Interviewer: Which surface of the target does this antibody Fv cover?

Designer: It covers a patch of strands, with neighbouring loops and a short stretch of helix, on a bacterial clan AA aspartic protease. Every structure and binding outcome here is predicted, not measured.

Interviewer: The target sequence is: MAGMGLVYAEIELVRGADVVLAQEGFIEPEQIRRCTVQALVDSGATMLAIPEIVRSQLELRKTREIEADLADGSSVSLDVVGPIEVRFQNRRTFVEAIVTPNSTTVLLGAIPMEGMDVLIDPKRQRLIVNPESPEIAKMMLM

The starting Fv is: VH: QVQLVQSGAEVKKPGASVKVSCKAFGYTFTEHLMHWVRQAPGQGLEWVGWIYPLDGGTNYAQKFQGRVTMTRDTSISTAYMELSRLRSDDTAVYYCARGDKKTGAFDIWGQGTMVTVSS VL: DIQMTQSPSSVSASVGDRVTIACRASESISELVNWYQQRPGKAPQLLIYAADNLLSGVPSRFSGSGSGTDFTLTINSLQPEDFATYYCQQNFITPYTFGGGTKLEIK

Predicted starting complex, target first:
Amino acid sequence: MAGMGLVYAEIELVRGADVVLAQEGFIEPEQIRRCTVQALVDSGATMLAIPEIVRSQLELRKTREIEADLADGSSVSLDVVGPIEVRFQNRRTFVEAIVTPNSTTVLLGAIPMEGMDVLIDPKRQRLIVNPESPEIAKMMLM
Amino acid sequence: QVQLVQSGAEVKKPGASVKVSCKAFGYTFTEHLMHWVRQAPGQGLEWVGWIYPLDGGTNYAQKFQGRVTMTRDTSISTAYMELSRLRSDDTAVYYCARGDKKTGAFDIWGQGTMVTVSS
Amino acid sequence: DIQMTQSPSSVSASVGDRVTIACRASESISELVNWYQQRPGKAPQLLIYAADNLLSGVPSRFSGSGSGTDFTLTINSLQPEDFATYYCQQNFITPYTFGGGTKLEIK
């Protein structure tokens, strides 16, 4: 296990716009921009967070901004980019991500985790597909 | 015991293709990425790409895009790498390597397959 | 692509010496660096993952450190079996890249 109790997962990040363009026949499947990253799994975070190198490699466009409160009480404006398809094992989901210009970490937050129906195995300290529904994602409709 | 066993050495002419196999033993083949790494004589290591045996998805280094194809046969726990339009600077040892599920580090390596491209 | 610059390219040392090998990433990669040992004629073997985690069975004379862009592998009290080539590798983002290698030779 990397770090002191940190959980990493190898995930694929795929440029969502390219997936649609390939489906519509405008680009070949091998032209879909994608990368594989080691992401820090952090169910306390809300969104997927990506550093600039990931944004640049996938050529992700800003969709909006958000305000983020920092530990010292100050605020910063962060770009939100996407869409991004996140893949882990047999699971996938489409999300947006915040871009963290001073970070070097990909954070896998609660939104993509819920969308893929994945969780941290507390005994093994690794990301797993929900063992109660291993073949297909299960969600609560409210 | 966990191991990866690769096919034997190949000698090819420029313009030909080569297909190297890598058979996995002692672990669940579909649960780990399989990486391919090459090493030219007297040189360092160069990542070629990976295949995910569960679904056949691939990721290739841009240098090899269009010339490399990675496949697998899950019924015999075997990964394949095919490199086409060979040139003399493709002469190298080609390794398969398992990616660890937790860390992604290459924790098990095959013995290597020497591919020699000469006229 | 993230370049991994490894130094020195070679080092001569004696049994019992302490050797430090450096690896610098062209972009910050957190702690996501692995170290491999390659003996002549053999496949590489994983020594250290995530900068400072020793793989089970690797002697405690090996250690790693670093975060961000600057990483080191240290071998305390060299043994005869440690004369090999060492590679760093980033596995933060594809394409995964290796350093140029450091050949450790007996003096």

HC and LC mark the binder's heavy and light chains, each numbered sequentially. The template is the best design so far.

The first trial puts threonine in place of HC Asp55, a CDR-H2 residue with no stable target contact. Is it predicted to bind more strongly?

Designer: No, it is predicted to bind far more weakly, with no reliable docking arrangement. The contacts don't explain why.

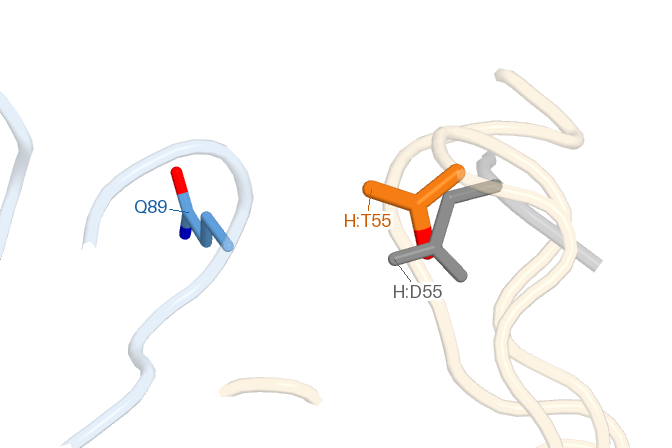
Threonine in place of HC Asp55 near target Gln89, with the old side chain gray, the new one orange and the target blue. These views use one predicted model apiece and draw its polar contacts as dashes; the text counts only contacts that most of the models share.

Interviewer: HC Asn59, in CDR-H2, grazes target Arg34, Cys35 and Thr36. Does arginine in its place lose affinity?

Designer: Yes, predicted affinity drops sharply, and the binder's placement becomes uncertain. A long, positive side chain may fit poorly beside target Arg34.

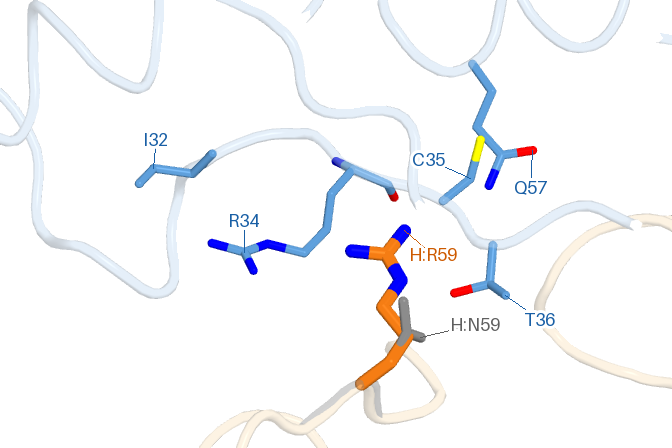
Arginine in place of HC Asn59, overlaid on the template's pose near target Arg34, Cys35 and Thr36.

Interviewer: Take two swaps: tyrosine in place of HC Lys101, in CDR-H3 near target Arg126, and serine in place of LC Ile93, in CDR-L3 against target Cys35, Val37, Val54 and Gln57. If built, would this beat the template?

Designer: Probably not; it is expected to fall far short. No convincing complex emerges. Small, polar serine may leave a largely hydrophobic patch uncovered, though either swap could be responsible.

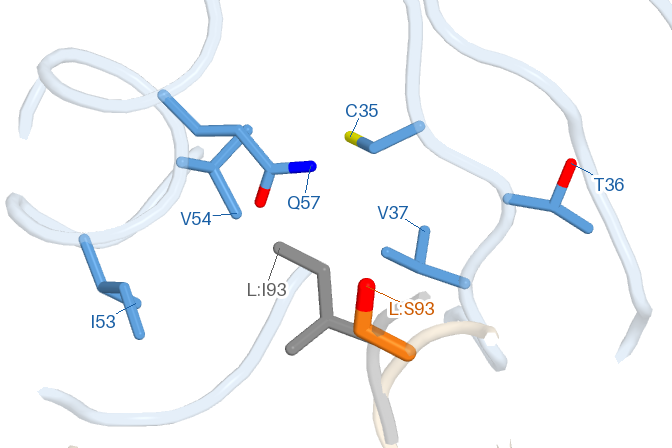
Serine in place of LC Ile93, with target Cys35, Val37, Val54 and Gln57.

Interviewer: LC Val33, in CDR-L1, makes no lasting target contact. Does binding rise with leucine in its place?

Designer: Yes, predicted binding rises, and this becomes the template. Leucine has no lasting contact either, but LC Ser30 gains a hydrogen bond to target Thr104. The larger side chain may adjust how the loop sits.

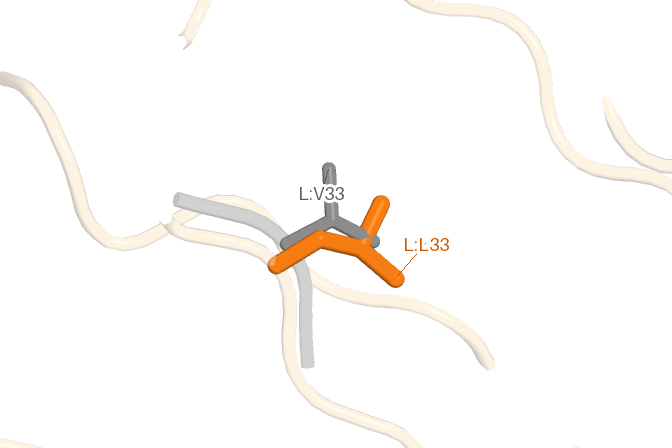
Leucine in place of LC Val33, with no target residue close enough to show.

Interviewer: LC Thr94, in CDR-L3, rests against target Thr36 and hydrogen-bonds to its backbone through both side chain and backbone. Its backbone also bonds to target Gln57. Would glutamine in its place hurt the grip?

Designer: Yes, modelled binding weakens greatly, leaving no dependable pose. Glutamine is probably too long to reproduce threonine's close-range hydrogen bond.

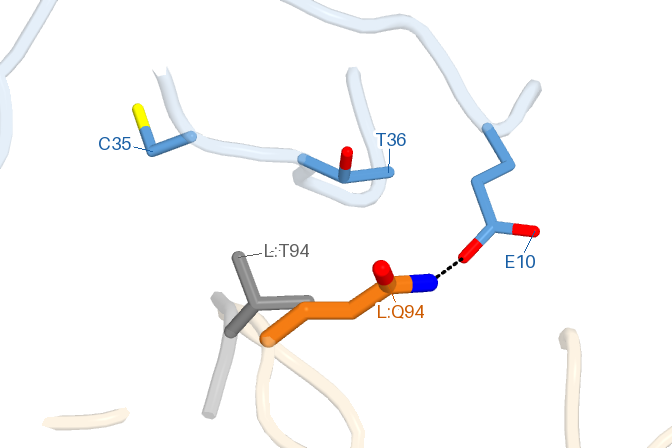
Glutamine in place of LC Thr94, with target Glu10, Cys35 and Thr36.

Interviewer: HC Leu33, in CDR-H1, lies against target Glu10. Is asparagine in its place predicted to bind more strongly?

Designer: No, the prediction is weaker binding. Asparagine hydrogen-bonds to target Glu10, but that apparently doesn't repay the lost packing and the cost of drawing polar groups out of water.

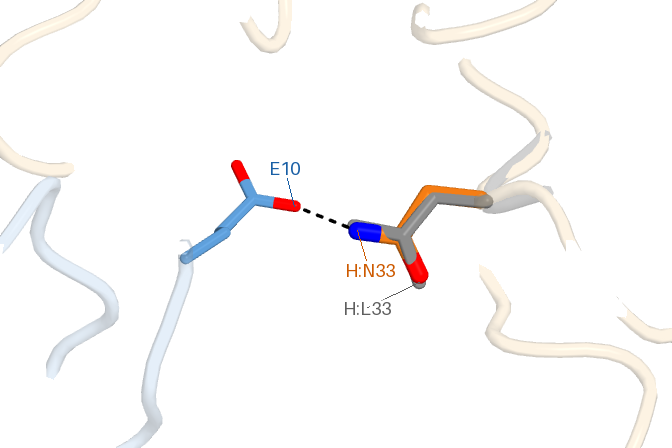
Asparagine in place of HC Leu33, beside target Glu10.

Interviewer: This trial puts glutamate in place of HC Thr103, whose backbone in CDR-H3 bonds to target Gln38, and valine in place of LC Thr94, the partner of target Thr36. Would that beat the template?

Designer: Probably not; computed binding is far worse, with no trustworthy placement. Valine keeps threonine's shape but lacks its hydroxyl, which may matter, although the new glutamate could also be at fault.

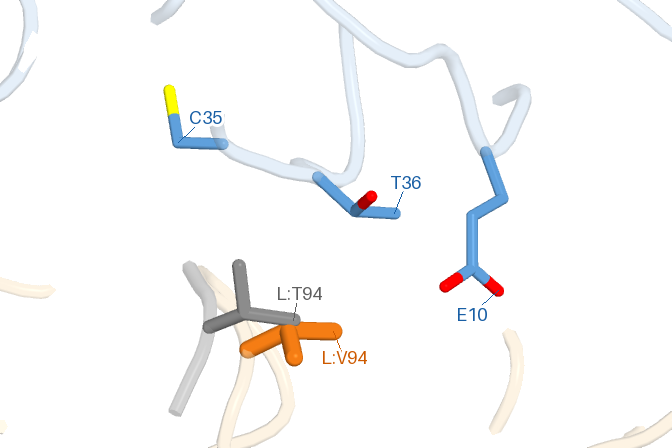
Valine in place of LC Thr94, with target Glu10, Cys35 and Thr36.

Interviewer: Now take leucine in place of HC Tyr52, which leans on target Gln89 from CDR-H2, and glutamine in place of HC Lys101, which presses against target Arg126. Tell me whether binding rises.

Designer: Yes, it rises in the prediction, and both swaps join the template. HC Gln101 hydrogen-bonds to target Arg126. HC Leu52 only brushes target Gln89, while HC Leu54 now settles against that residue. Relieving repulsion between two positive charges plausibly helps, but neither swap is tested alone.

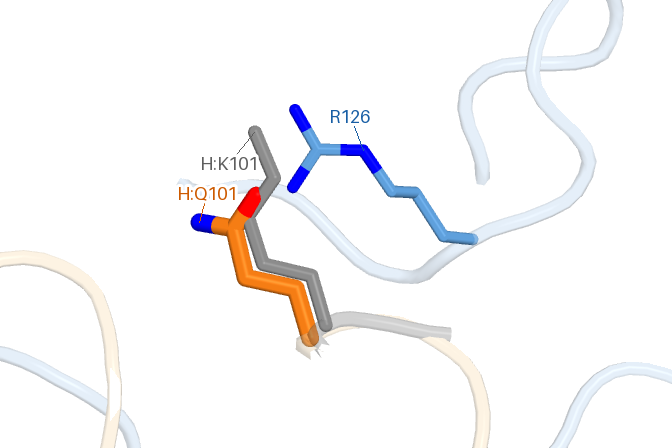
Glutamine in place of HC Lys101, beside target Arg126.

Interviewer: In this template, HC Asp55 just reaches target Arg92. Does threonine in its place lose affinity here?

Designer: No, it gains predicted affinity and is carried forward. Threonine sits against target Asn90, and HC Gln101 adds packing against target Arg126. The same swap does badly in the starting design, so context matters. Nearby HC Leu52 may let the loop accommodate it, though the template differs at two other positions too.

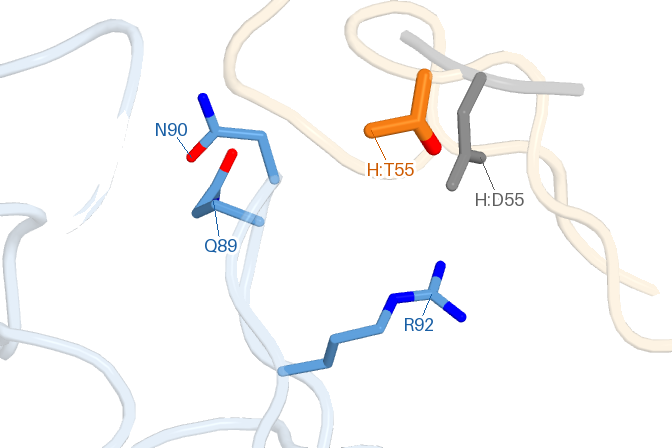
Threonine in place of HC Asp55, with target Gln89, Asn90 and Arg92.

Interviewer: HC Gly104, in CDR-H3, skims target Glu10 and Gln38. Would lysine in its place hurt the grip?

Designer: Yes, it is expected to weaken binding. Lysine lies against target Ala9, Glu10 and Gln38, and LC Asn91 gains hydrogen bonds to that glutamine, but LC Phe92 loses its packing against target Ile53. The added bulk may shift the interface away from a useful hydrophobic contact.

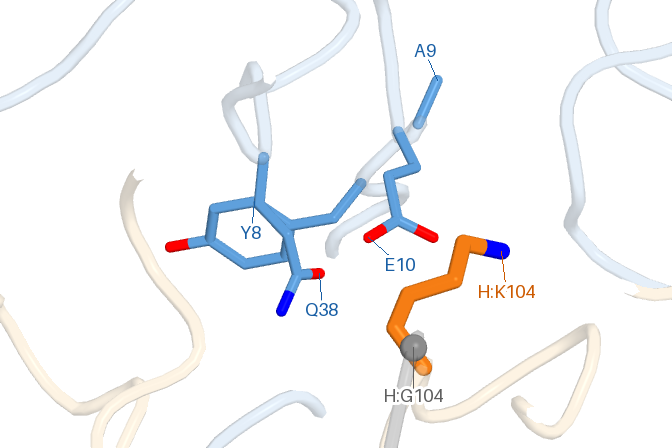
Lysine in place of HC Gly104, with target Tyr8, Ala9, Glu10 and Gln38.

Interviewer: LC Asn53, in CDR-L2, has no consistent target contact. Is lysine in its place predicted to bind more strongly?

Designer: No, predicted binding is comparable, so the template stays. Lysine finds no steady partner either, which probably explains the indifference.

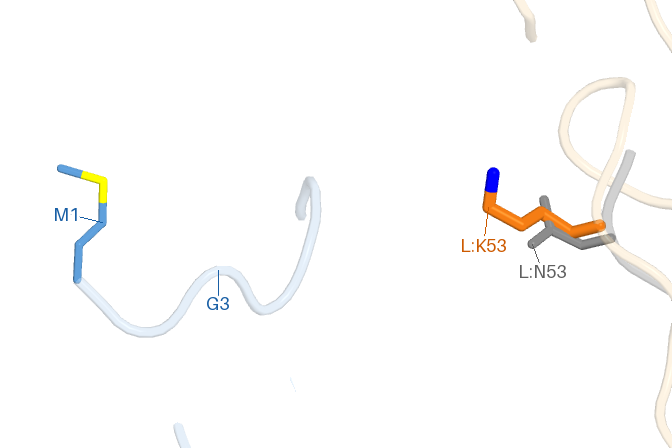
Lysine in place of LC Asn53, with target Met1 and Gly3.

Interviewer: Consider leucine in place of LC Glu27, in CDR-L1 against target Ile53, with asparagine in place of LC Tyr96, which hydrogen-bonds from CDR-L3 to target Glu10. Does the pair lose affinity?

Designer: Yes, modelled affinity is lost. Leucine still touches target Ile53, but asparagine makes no stable contact, and HC Gln101 loses its packing against target Arg126. Asparagine is probably too short to reach target Glu10, though the two swaps' effects can't be separated.

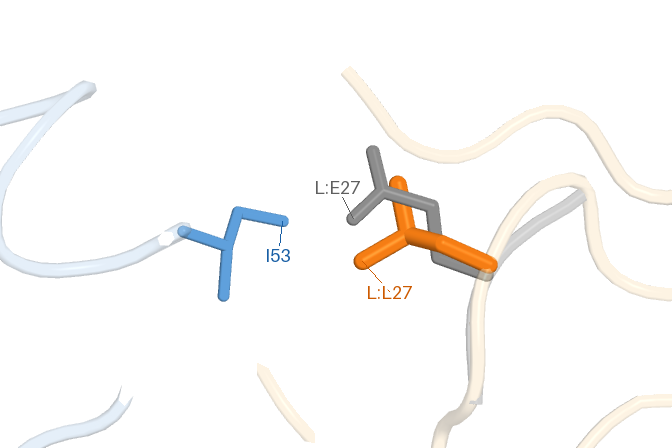
Leucine in place of LC Glu27, beside target Ile53.

Interviewer: LC Ser30, in CDR-L1, hydrogen-bonds to target Thr104. Would a variant built with lysine in its place beat the template?

Designer: Probably not; it is predicted to fall far short, without a credible bound arrangement. Lysine likely sacrifices that short hydrogen bond and may crowd the target's loop.

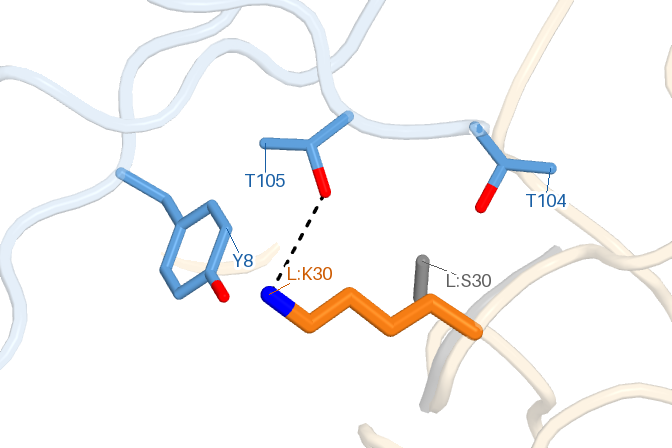
Lysine in place of LC Ser30, with target Tyr8, Thr104 and Thr105.

Interviewer: LC Asn91, in CDR-L3, lightly touches target Gln38. Does binding rise with isoleucine in its place?

Designer: No, computed binding falls, even though isoleucine fits against target Gln38 and LC Phe92 gains contact with target Thr104. A branched, nonpolar side chain may suit this polar spot poorly, but the contacts alone don't explain the loss.

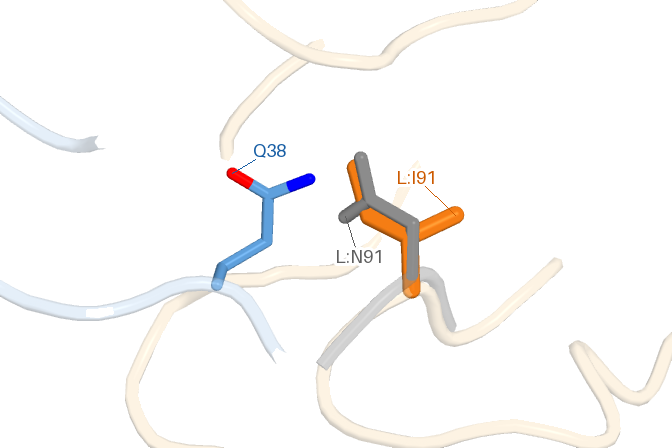
Isoleucine in place of LC Asn91, beside target Gln38.

Interviewer: Would glutamine in place of LC Tyr96, the hydrogen-bond partner of target Glu10, hurt the grip?

Designer: Yes, predicted binding weakens. Glutamine keeps a hydrogen bond to target Glu10, but LC Ile93 loses its packing against target Gln57. Tyrosine's ring may therefore help support the loop.

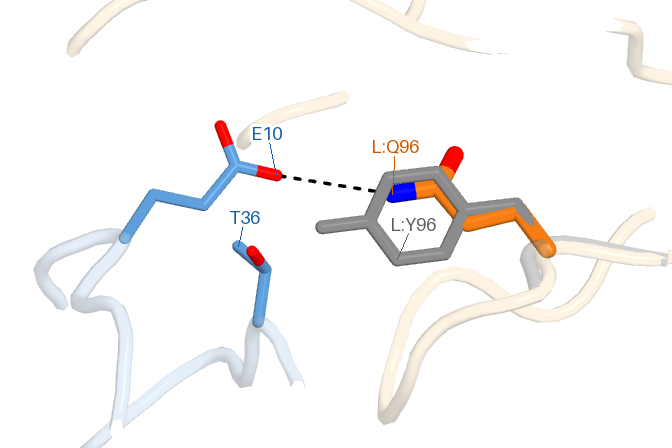
Glutamine in place of LC Tyr96, with target Glu10 and Thr36.

Interviewer: Which design ranks best overall?

Designer: The one carrying LC Leu33 with HC Leu52, Thr55 and Gln101. It is predicted to bind far better than the start, with a confidently modelled interface.

Its sequence is: VH: QVQLVQSGAEVKKPGASVKVSCKAFGYTFTEHLMHWVRQAPGQGLEWVGWILPLTGGTNYAQKFQGRVTMTRDTSISTAYMELSRLRSDDTAVYYCARGDQKTGAFDIWGQGTMVTVSS VL: DIQMTQSPSSVSASVGDRVTIACRASESISELLNWYQQRPGKAPQLLIYAADNLLSGVPSRFSGSGSGTDFTLTINSLQPEDFATYYCQQNFITPYTFGGGTKLEIK

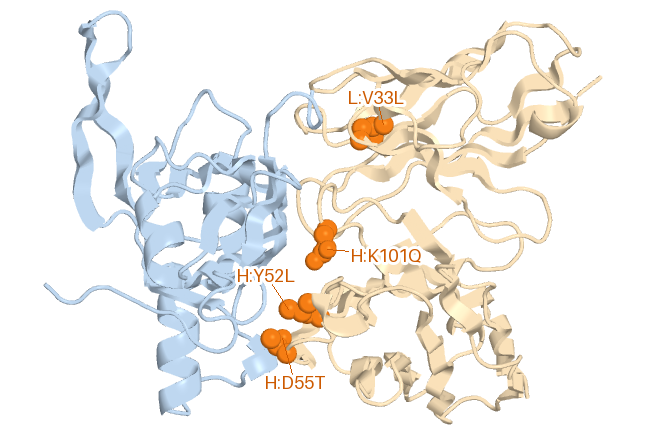
The whole final complex, with the target pale blue, the binder pale orange and side chains that differ from the start as orange spheres.

Interviewer: What does this target want from a binder?

Designer: The predictions favor a CDR-L3 that pairs with the target's strand, backbone to backbone: LC Phe92 with target Gln38, and LC Thr94 with target Thr36. They favor keeping that threonine, hydrophobic side chains at LC 92 and 93 for the patch around target Ile53 and Val54, and tyrosine at LC 96 facing target Glu10.

Around that core, they favor small, polar LC Ser30 by target Thr104, leucine at LC 33 within the same loop, and leucine at HC 33 against target Glu10. Neutral HC Gln101 beside target Arg126 does well together with HC Leu52, and HC Thr55 helps only in the template that already carries the other retained swaps.

They disfavor long, positive side chains at HC 59, HC 104 and LC 30, and isoleucine at LC 91. An added contact or hydrogen bond does not ensure better predicted binding, especially when existing packing is lost.